A tyrosine on a helix of the target, an archaeal SRPBCC family protein, sits at the center of this binding site, flanked by loops bearing tryptophans and charged residues. The binder is a 74-residue minibinder.

Target sequence: MRGWPFYAENSVVIDAPKSEVWKSISSPGNLNDSHPFCQKNTVQNWPGEKSVDTLEYLNGFVVVRKFQTWDEGEGYSLMIGRDGGRQSFVEWSILEISESRSTLKIRVYPHLLSDWNRITASLAYLFYIRPKLKRYLFSVTRGFKWQIKNKKKIPRNHFGKHPWFS

Starting binder sequence: DDGLDPNQKDAIKIMFDQMLMDVNHALEDKDPSKEKRRILKSHRDFLRKNYGNSKVFDKAFILHMLIMFYVYSN

Co-folded model of the target and the binder:
């Protein structure tokens, strides 16, 4: 349904310059080190707006990320979904707070409710989809913060399991 | 079919997938009581039997929210 908020988002303050956060999210295969639900992240094409990679989640679910925009130093957008299946739109952005602090924000626009005009669509979005995705994005954003601080691969499920991805 | 377009059918199937993932997660990782396990298994059978059925979806979803609420309550 056009015009109502069809997204979930989360953000985290990272004690690092915007350029360091950019280096982290723009490195090929970065989900291997920073994404707590990543089993394997395989790059097919990188970097830039024509980038493509594959993300296998811990539960074996496999999605492909097809990048749409690439704003060097600032962020990017992409479509994510099963190959040949429905796609969700995702935006990653970095907001400078200071020379030593930045915000990493990830917003997901799930495809699921765009064509569905039912009372349960509103209930599903408000009470099921958005909370589940916000919890997912909490873990992902904090995964990047953790990895940047510790300079190590984040342990799997570091912030807890997720029913849809673990 | 129900007169739904392919996007609507896909959305319903994805919702059933997600509900089934929730139930399997609760059965495997929560170690529920005998009663909660019985209810979860019954709900899982219902979701499987009616997988992708748009006419049943509203009932399935409301029941899902109630059951998961019960299971995760003490």
């Amino acid at each position: 349904m056009r015009g109502w908020p069809f997204y979930a988002e989360n953000s985290v303050v990272i004690d690092a310059p915007k350029s360091e956060v950019w280096k982290s999210i723009s490195s090929p295969g970065n989900l291997n080190d920073s994404h707590p639900f990543c089993q394997k992240n395989t790059v097919q094409n990188w970097p830039g707006e024509k980038s493509v990679d594959t993300l296998e989640y811990l539960n074996g679910f496999v999605v492909v990320r097809k990048f749409q925009t690439w704003d060097e130093g600032e962020g990017y957008s992409l479509m994510i979904g099963r190959d040949g299946g429905r796609q969700s739109f995702v935006e990653w952005s970095i907001l400078e707070i200071s020379e030593s602090r930045s915000t990493l924000k990830i917003r997901v626009y799930p495809h699921l409710l765009s064509d569905w005009n039912r009372i349960t669509a509103s209930l599903a979005y408000l009470f099921y989809i958005r909370p589940k995705l916000k919890r997912y994005l909490f873990s992902v954003t904090r995964g990047f913060k953790w990895q940047i601080k510790n300079k190590k691969k984040i342990p799997r499920n570091h912030f807890g399991k997720h029913p849809w991805f673990s | 079919d129900d007169g739904l377009d392919p996007n609507q059918k896909d959305a319903i199937k994805i919702m059933f997938d997600q509900m089934l993932m929730d139930v399997n997660h609760a059965l495997e990782d929560k170690d529920p009581s005998k009663e909660k396990r019985r209810i979860l298994k019954s709900h899982r059978d219902f979701l499987r039997k009616n997988y992708g059925n748009s006419k049943v979806f509203d009932k399935a979803f409301i029941l899902h929210m109630l059951i998961m609420f019960y299971v995760y309550s003490n």

All structures and all changes in binding described here come from computation, and none has been checked by experiment.

The central tyrosine is the target's Y128, which the binder approaches with helices 1 and 3. Each design makes one mutation in the current lead, the best binder so far, and is compared with it.

The first design changes D to N at position 22, and predicted affinity falls sharply. In helix 1, D22 packs against target Y128, hydrogen bonds to Y128 and W164, and forms a salt bridge with K132. Asparagine is similar in shape but neutral, and the variant has no reliable bound model, suggesting that the charge matters.

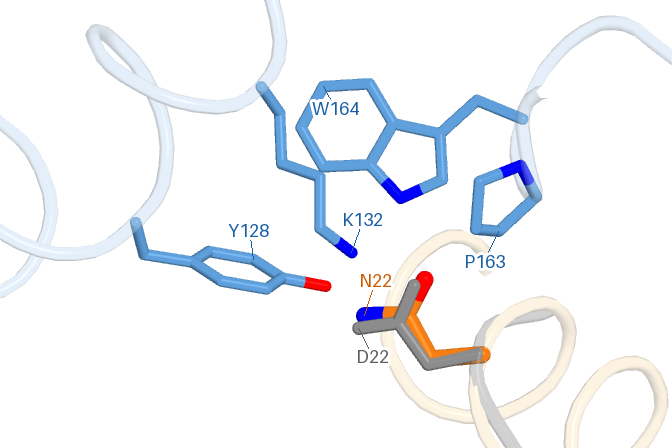
D to N at position 22, overlaid on the earlier pose, with the old side chain gray, the new one orange, and target Y128, K132 and W164 blue. These views use one predicted model apiece and draw its polar contacts as dashes; a bond that most other predictions lack is treated as absent in the text.

H to A at position 64 is predicted to be very harmful. H64 rests against target Y128 from helix 3. The alanine variant cannot be placed with confidence, perhaps because a methyl group leaves that side of the tyrosine uncovered.

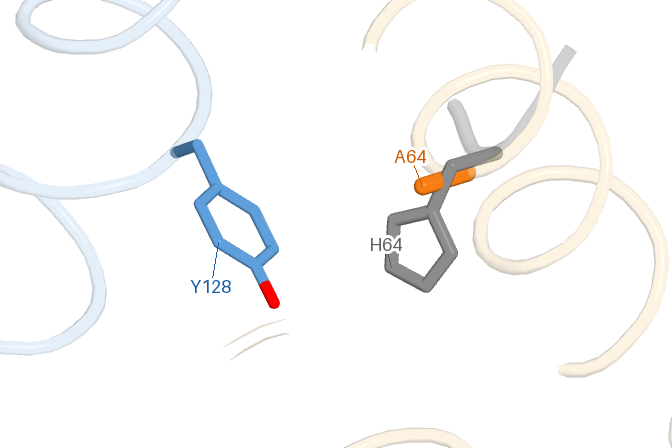
H to A at position 64, beside target Y128.

Changing Q to Y at position 8 is expected to hurt badly. Q8, in helix 1, lies against target D115 and hydrogen bonds to its backbone. A rigid ring probably cannot imitate this flexible amide, though there is no dependable pose to inspect.

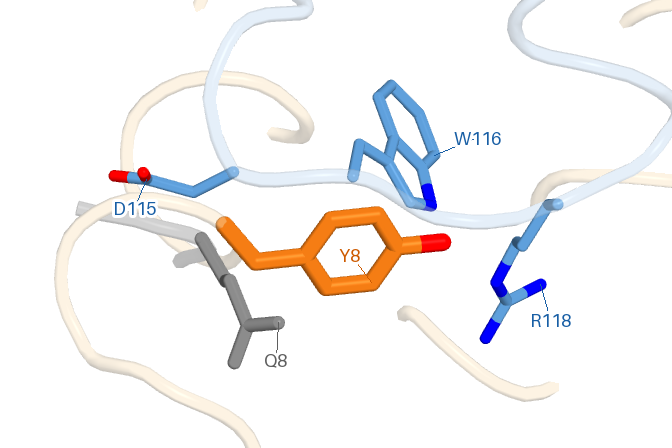
Q to Y at position 8, overlaid on the earlier pose, near target D115, W116 and R118.

With I to Y at position 14, predicted affinity falls steeply. I14 makes a hydrophobic contact from helix 1 to target L112. The variant's binding mode is uncertain, and tyrosine may be too bulky or polar here.

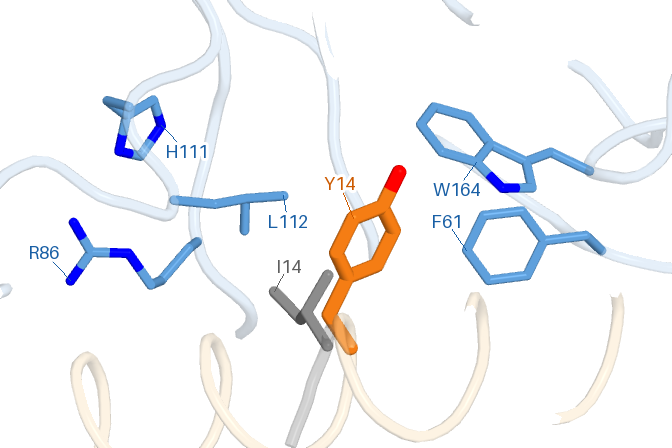
I to Y at position 14, near target H111, L112 and W164.

D to L at position 58 is predicted to be neutral. In helix 3, D58 forms a salt bridge with target R118 and a hydrogen bond with T120. Leucine makes no lasting contact, and the backbone of binder S54 also loses its bond to R118. These polar links apparently add little, and the starting binder remains the current lead.

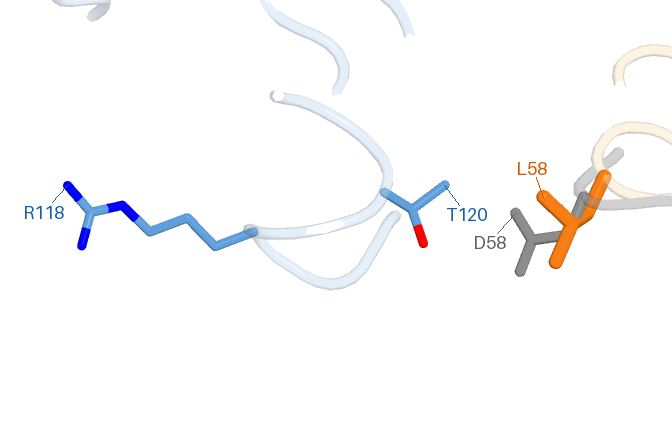
D to L at position 58, with target R118 and T120.

A to D at position 11 is predicted to be beneficial. Alanine, in helix 1, touches only target L112. Aspartate keeps that contact, packs against L113, hydrogen bonds to the L113 backbone and forms a salt bridge with R86. Its carboxylate seems to satisfy polar partners that a methyl group cannot use. Elsewhere, binder D58 gains a hydrogen bond to target W116 and binder M65 reaches target F127, while the links to target R118 disappear. This design becomes the current lead.

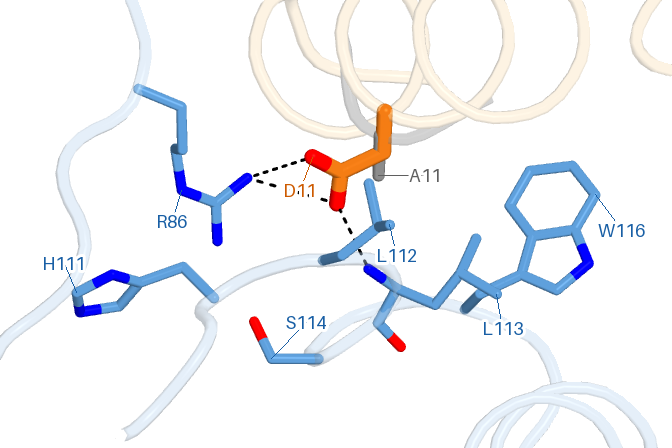
A to D at position 11, with target R86, L112 and L113.

P to L at position 32 leaves predicted affinity about the same. Neither residue in this binder loop engages the target consistently, and proline stays.

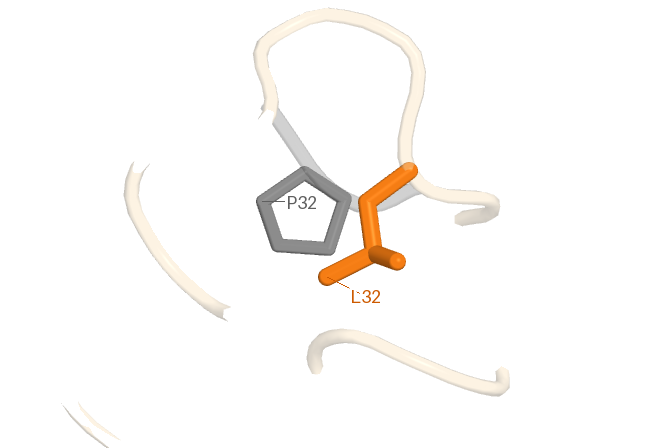
P to L at position 32, with no target residue near enough to draw.

I to F at position 14 is computed to be unfavorable. Phenylalanine keeps the contact with target L112 and reaches W164, but the backbone of binder M19 loses its hydrogen bond to target Y128. Together with the tyrosine result, this suggests that a ring here disturbs how helix 1 sits. An added contact need not improve the fit.

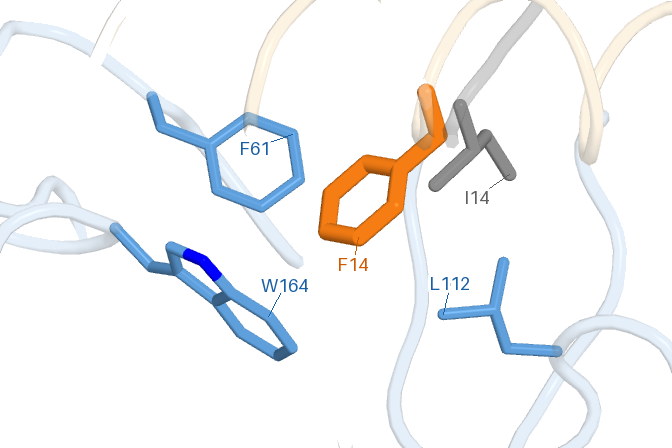
I to F at position 14, with target L112 and W164.

Predicted affinity falls with M to F at position 21. Methionine, in helix 1, leans on target W164, whereas phenylalanine meets P163. Binder Q18 gains a hydrogen bond to W164, but binder H25 loses P163 and binder M19 loses its bond to target Y128. The stiff ring may crowd its neighbors.

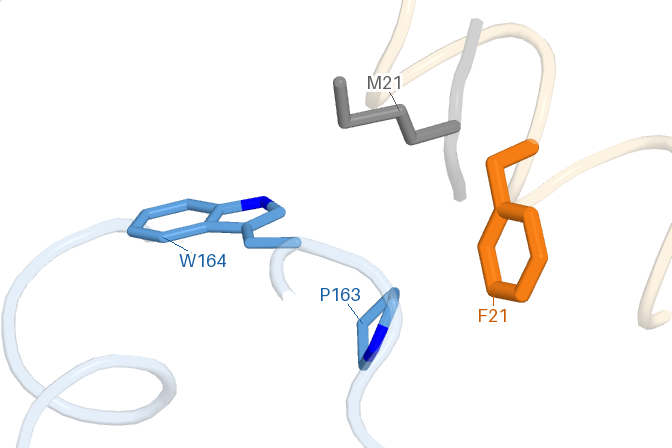
M to F at position 21, beside target P163 and W164.

D to E at position 29 is predicted to be harmless but brings no gain, so aspartate stays. Either acid forms a salt bridge from helix 1 to target K161, whose flexibility probably accommodates the extra length.

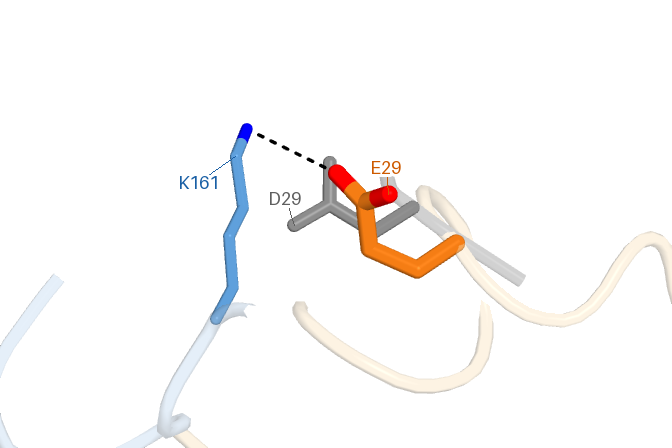
D to E at position 29, with target K161.

The mutation D to M at position 11 is expected to hurt. Methionine gives up the salt bridge to target R86 and the hydrogen bond to L113, settling against W116 and I129 instead. The pose shifts: binder D5 meets target G85 and R86, and binder Q8 loses its bond to target D115. Hydrophobic packing appears a poor substitute for aspartate's polar anchoring.

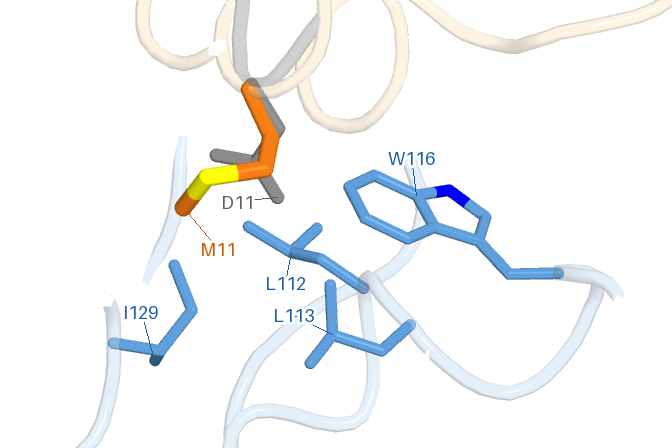
D to M at position 11, with the old binder overlaid on the new pose, near target L112, L113, W116 and I129.

Q to Y at position 8, now in a binder carrying D11, is predicted to be strongly deleterious. The ring packs against target D115 and W116, but the hydrogen bond to the D115 backbone is gone, and binder L4 loses touch with W116. This supports the idea that glutamine's amide suits the loop better than aromatic bulk does.

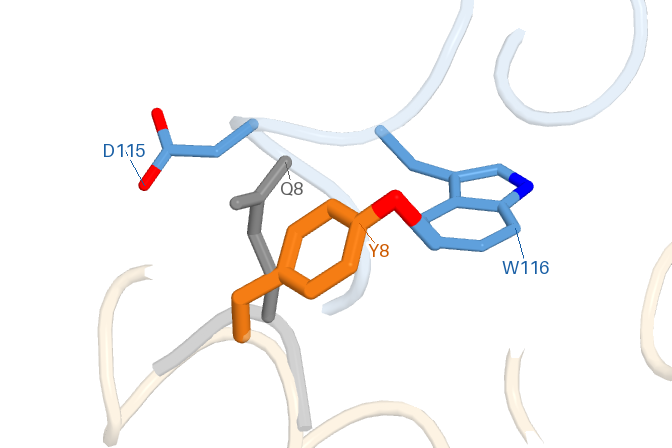
Q to Y at position 8, with target D115 and W116.

With M to G at position 21, predicted affinity rises. Methionine's packing against target W164 disappears, and glycine only grazes P163. Binder D11 also comes near the like charge of target D115. These contacts do not explain the gain, and glycine usually destabilizes helices. Relief of crowding is one possibility, consistent with the phenylalanine result. The current lead now carries D11 and G21.

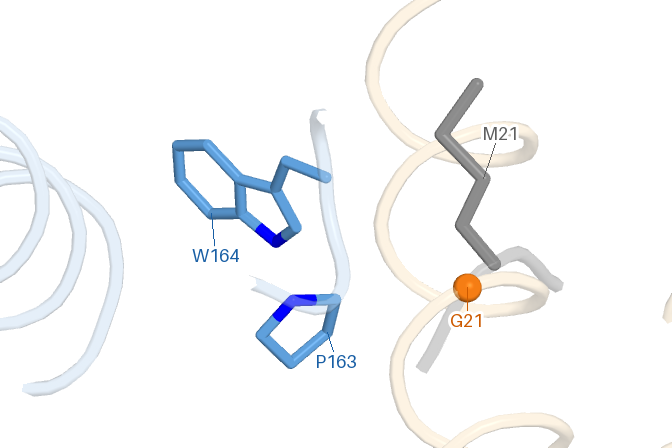
M to G at position 21, beside target P163 and W164.

On this background, D to N at position 22 is computed to be highly unfavorable. Asparagine retains the hydrogen bonds to target Y128 and W164 but loses the packing against Y128 and the salt bridge with K132. Contacts around binder Q8 and D11 also rearrange. Hydrogen bonds alone appear insufficient at this position.

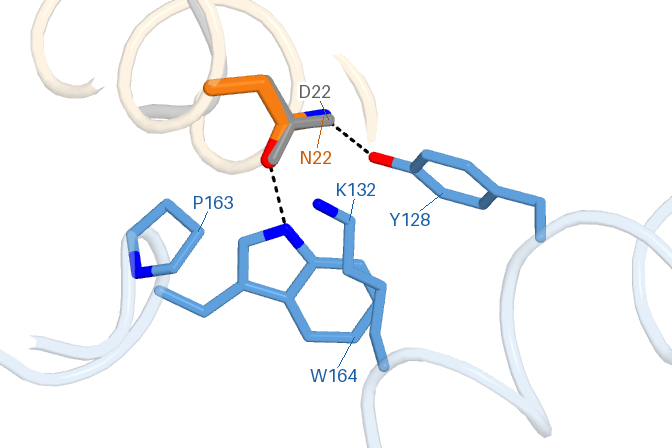
D to N at position 22, with target Y128, K132 and W164.

D to S at position 22 is expected to hurt severely, and no trustworthy pose emerges. Serine is short and uncharged, so it probably cannot link target Y128, W164 and K132 as aspartate does.

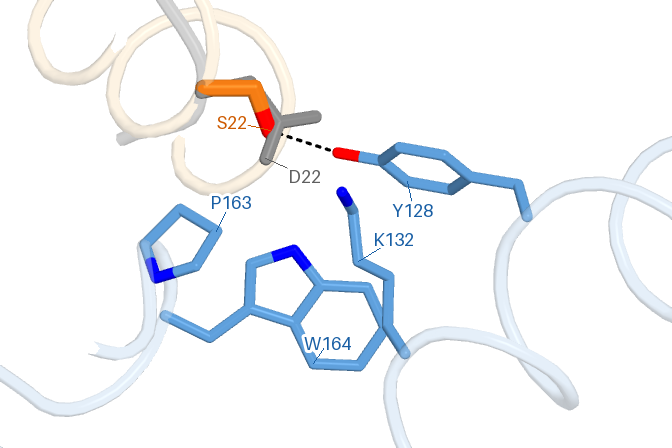
D to S at position 22, near target Y128, K132 and W164.

Q to L at position 18 is predicted to be helpful. Both side chains pack from helix 1 against target Y128 and W164, and the hydrogen bond from this residue's backbone to Y128 persists. Binder H64 also regains a contact with Y128 that had lapsed. Leucine plausibly suits the two aromatic rings because it avoids the cost of stripping water from an amide. L18 joins D11 and G21 in the current lead.

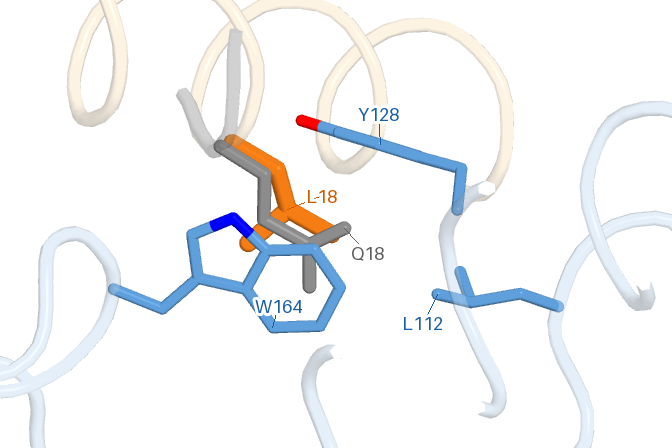
Q to L at position 18, with target L112, Y128 and W164.

D to L at position 5 is predicted to be neutral and is not kept. D5, in a binder loop, lies near the negative charge of target D115, while leucine finds no steady partner. Water may already screen the repulsion that this mutation removes.

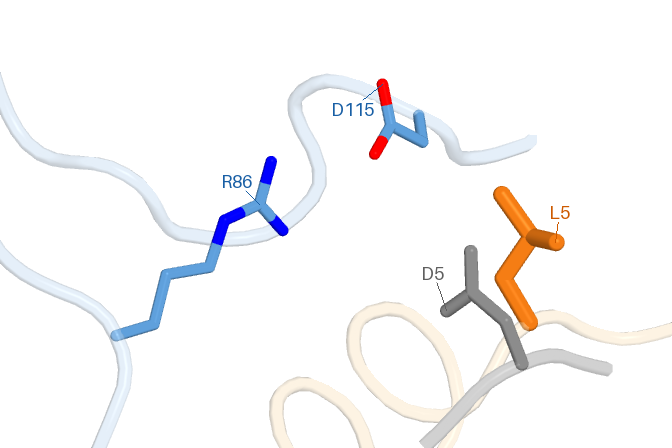
D to L at position 5, near target R86 and D115.

The best design overall combines A to D at position 11, Q to L at position 18 and M to G at position 21. Its predicted affinity is far above that of the start, and its interface is modelled with confidence.

Final binder sequence: DDGLDPNQKDDIKIMFDLMLGDVNHALEDKDPSKEKRRILKSHRDFLRKNYGNSKVFDKAFILHMLIMFYVYSN

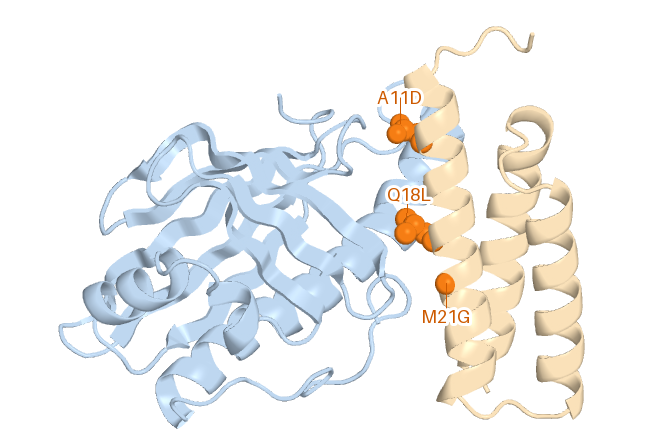
The final complex, with the target pale blue, the binder pale orange and the side chains that differ from the start as orange spheres.

For this target, the predictions favor a binder that surrounds Y128 and anchors helix 1 with two aspartates. Binder D22 links target Y128, K132 and W164, while binder D11 pairs with target R86 and hydrogen bonds to H111 and the L113 backbone. Around the tyrosine, they favor hydrophobic leucine at binder position 18 and histidine over alanine at 64. Binder M15, F61 and M65 complete that packing, though their preferences are untested. Binder position 8 does best with a hydrogen-bonding glutamine, 14 with aliphatic isoleucine and 21 with tiny glycine.

The predictions argue against uncharged replacements at binder positions 11 and 22, and against aromatic rings at 8, 14 and 21. The mutations tried at 5, 29, 32 and 58 make little difference to predicted affinity.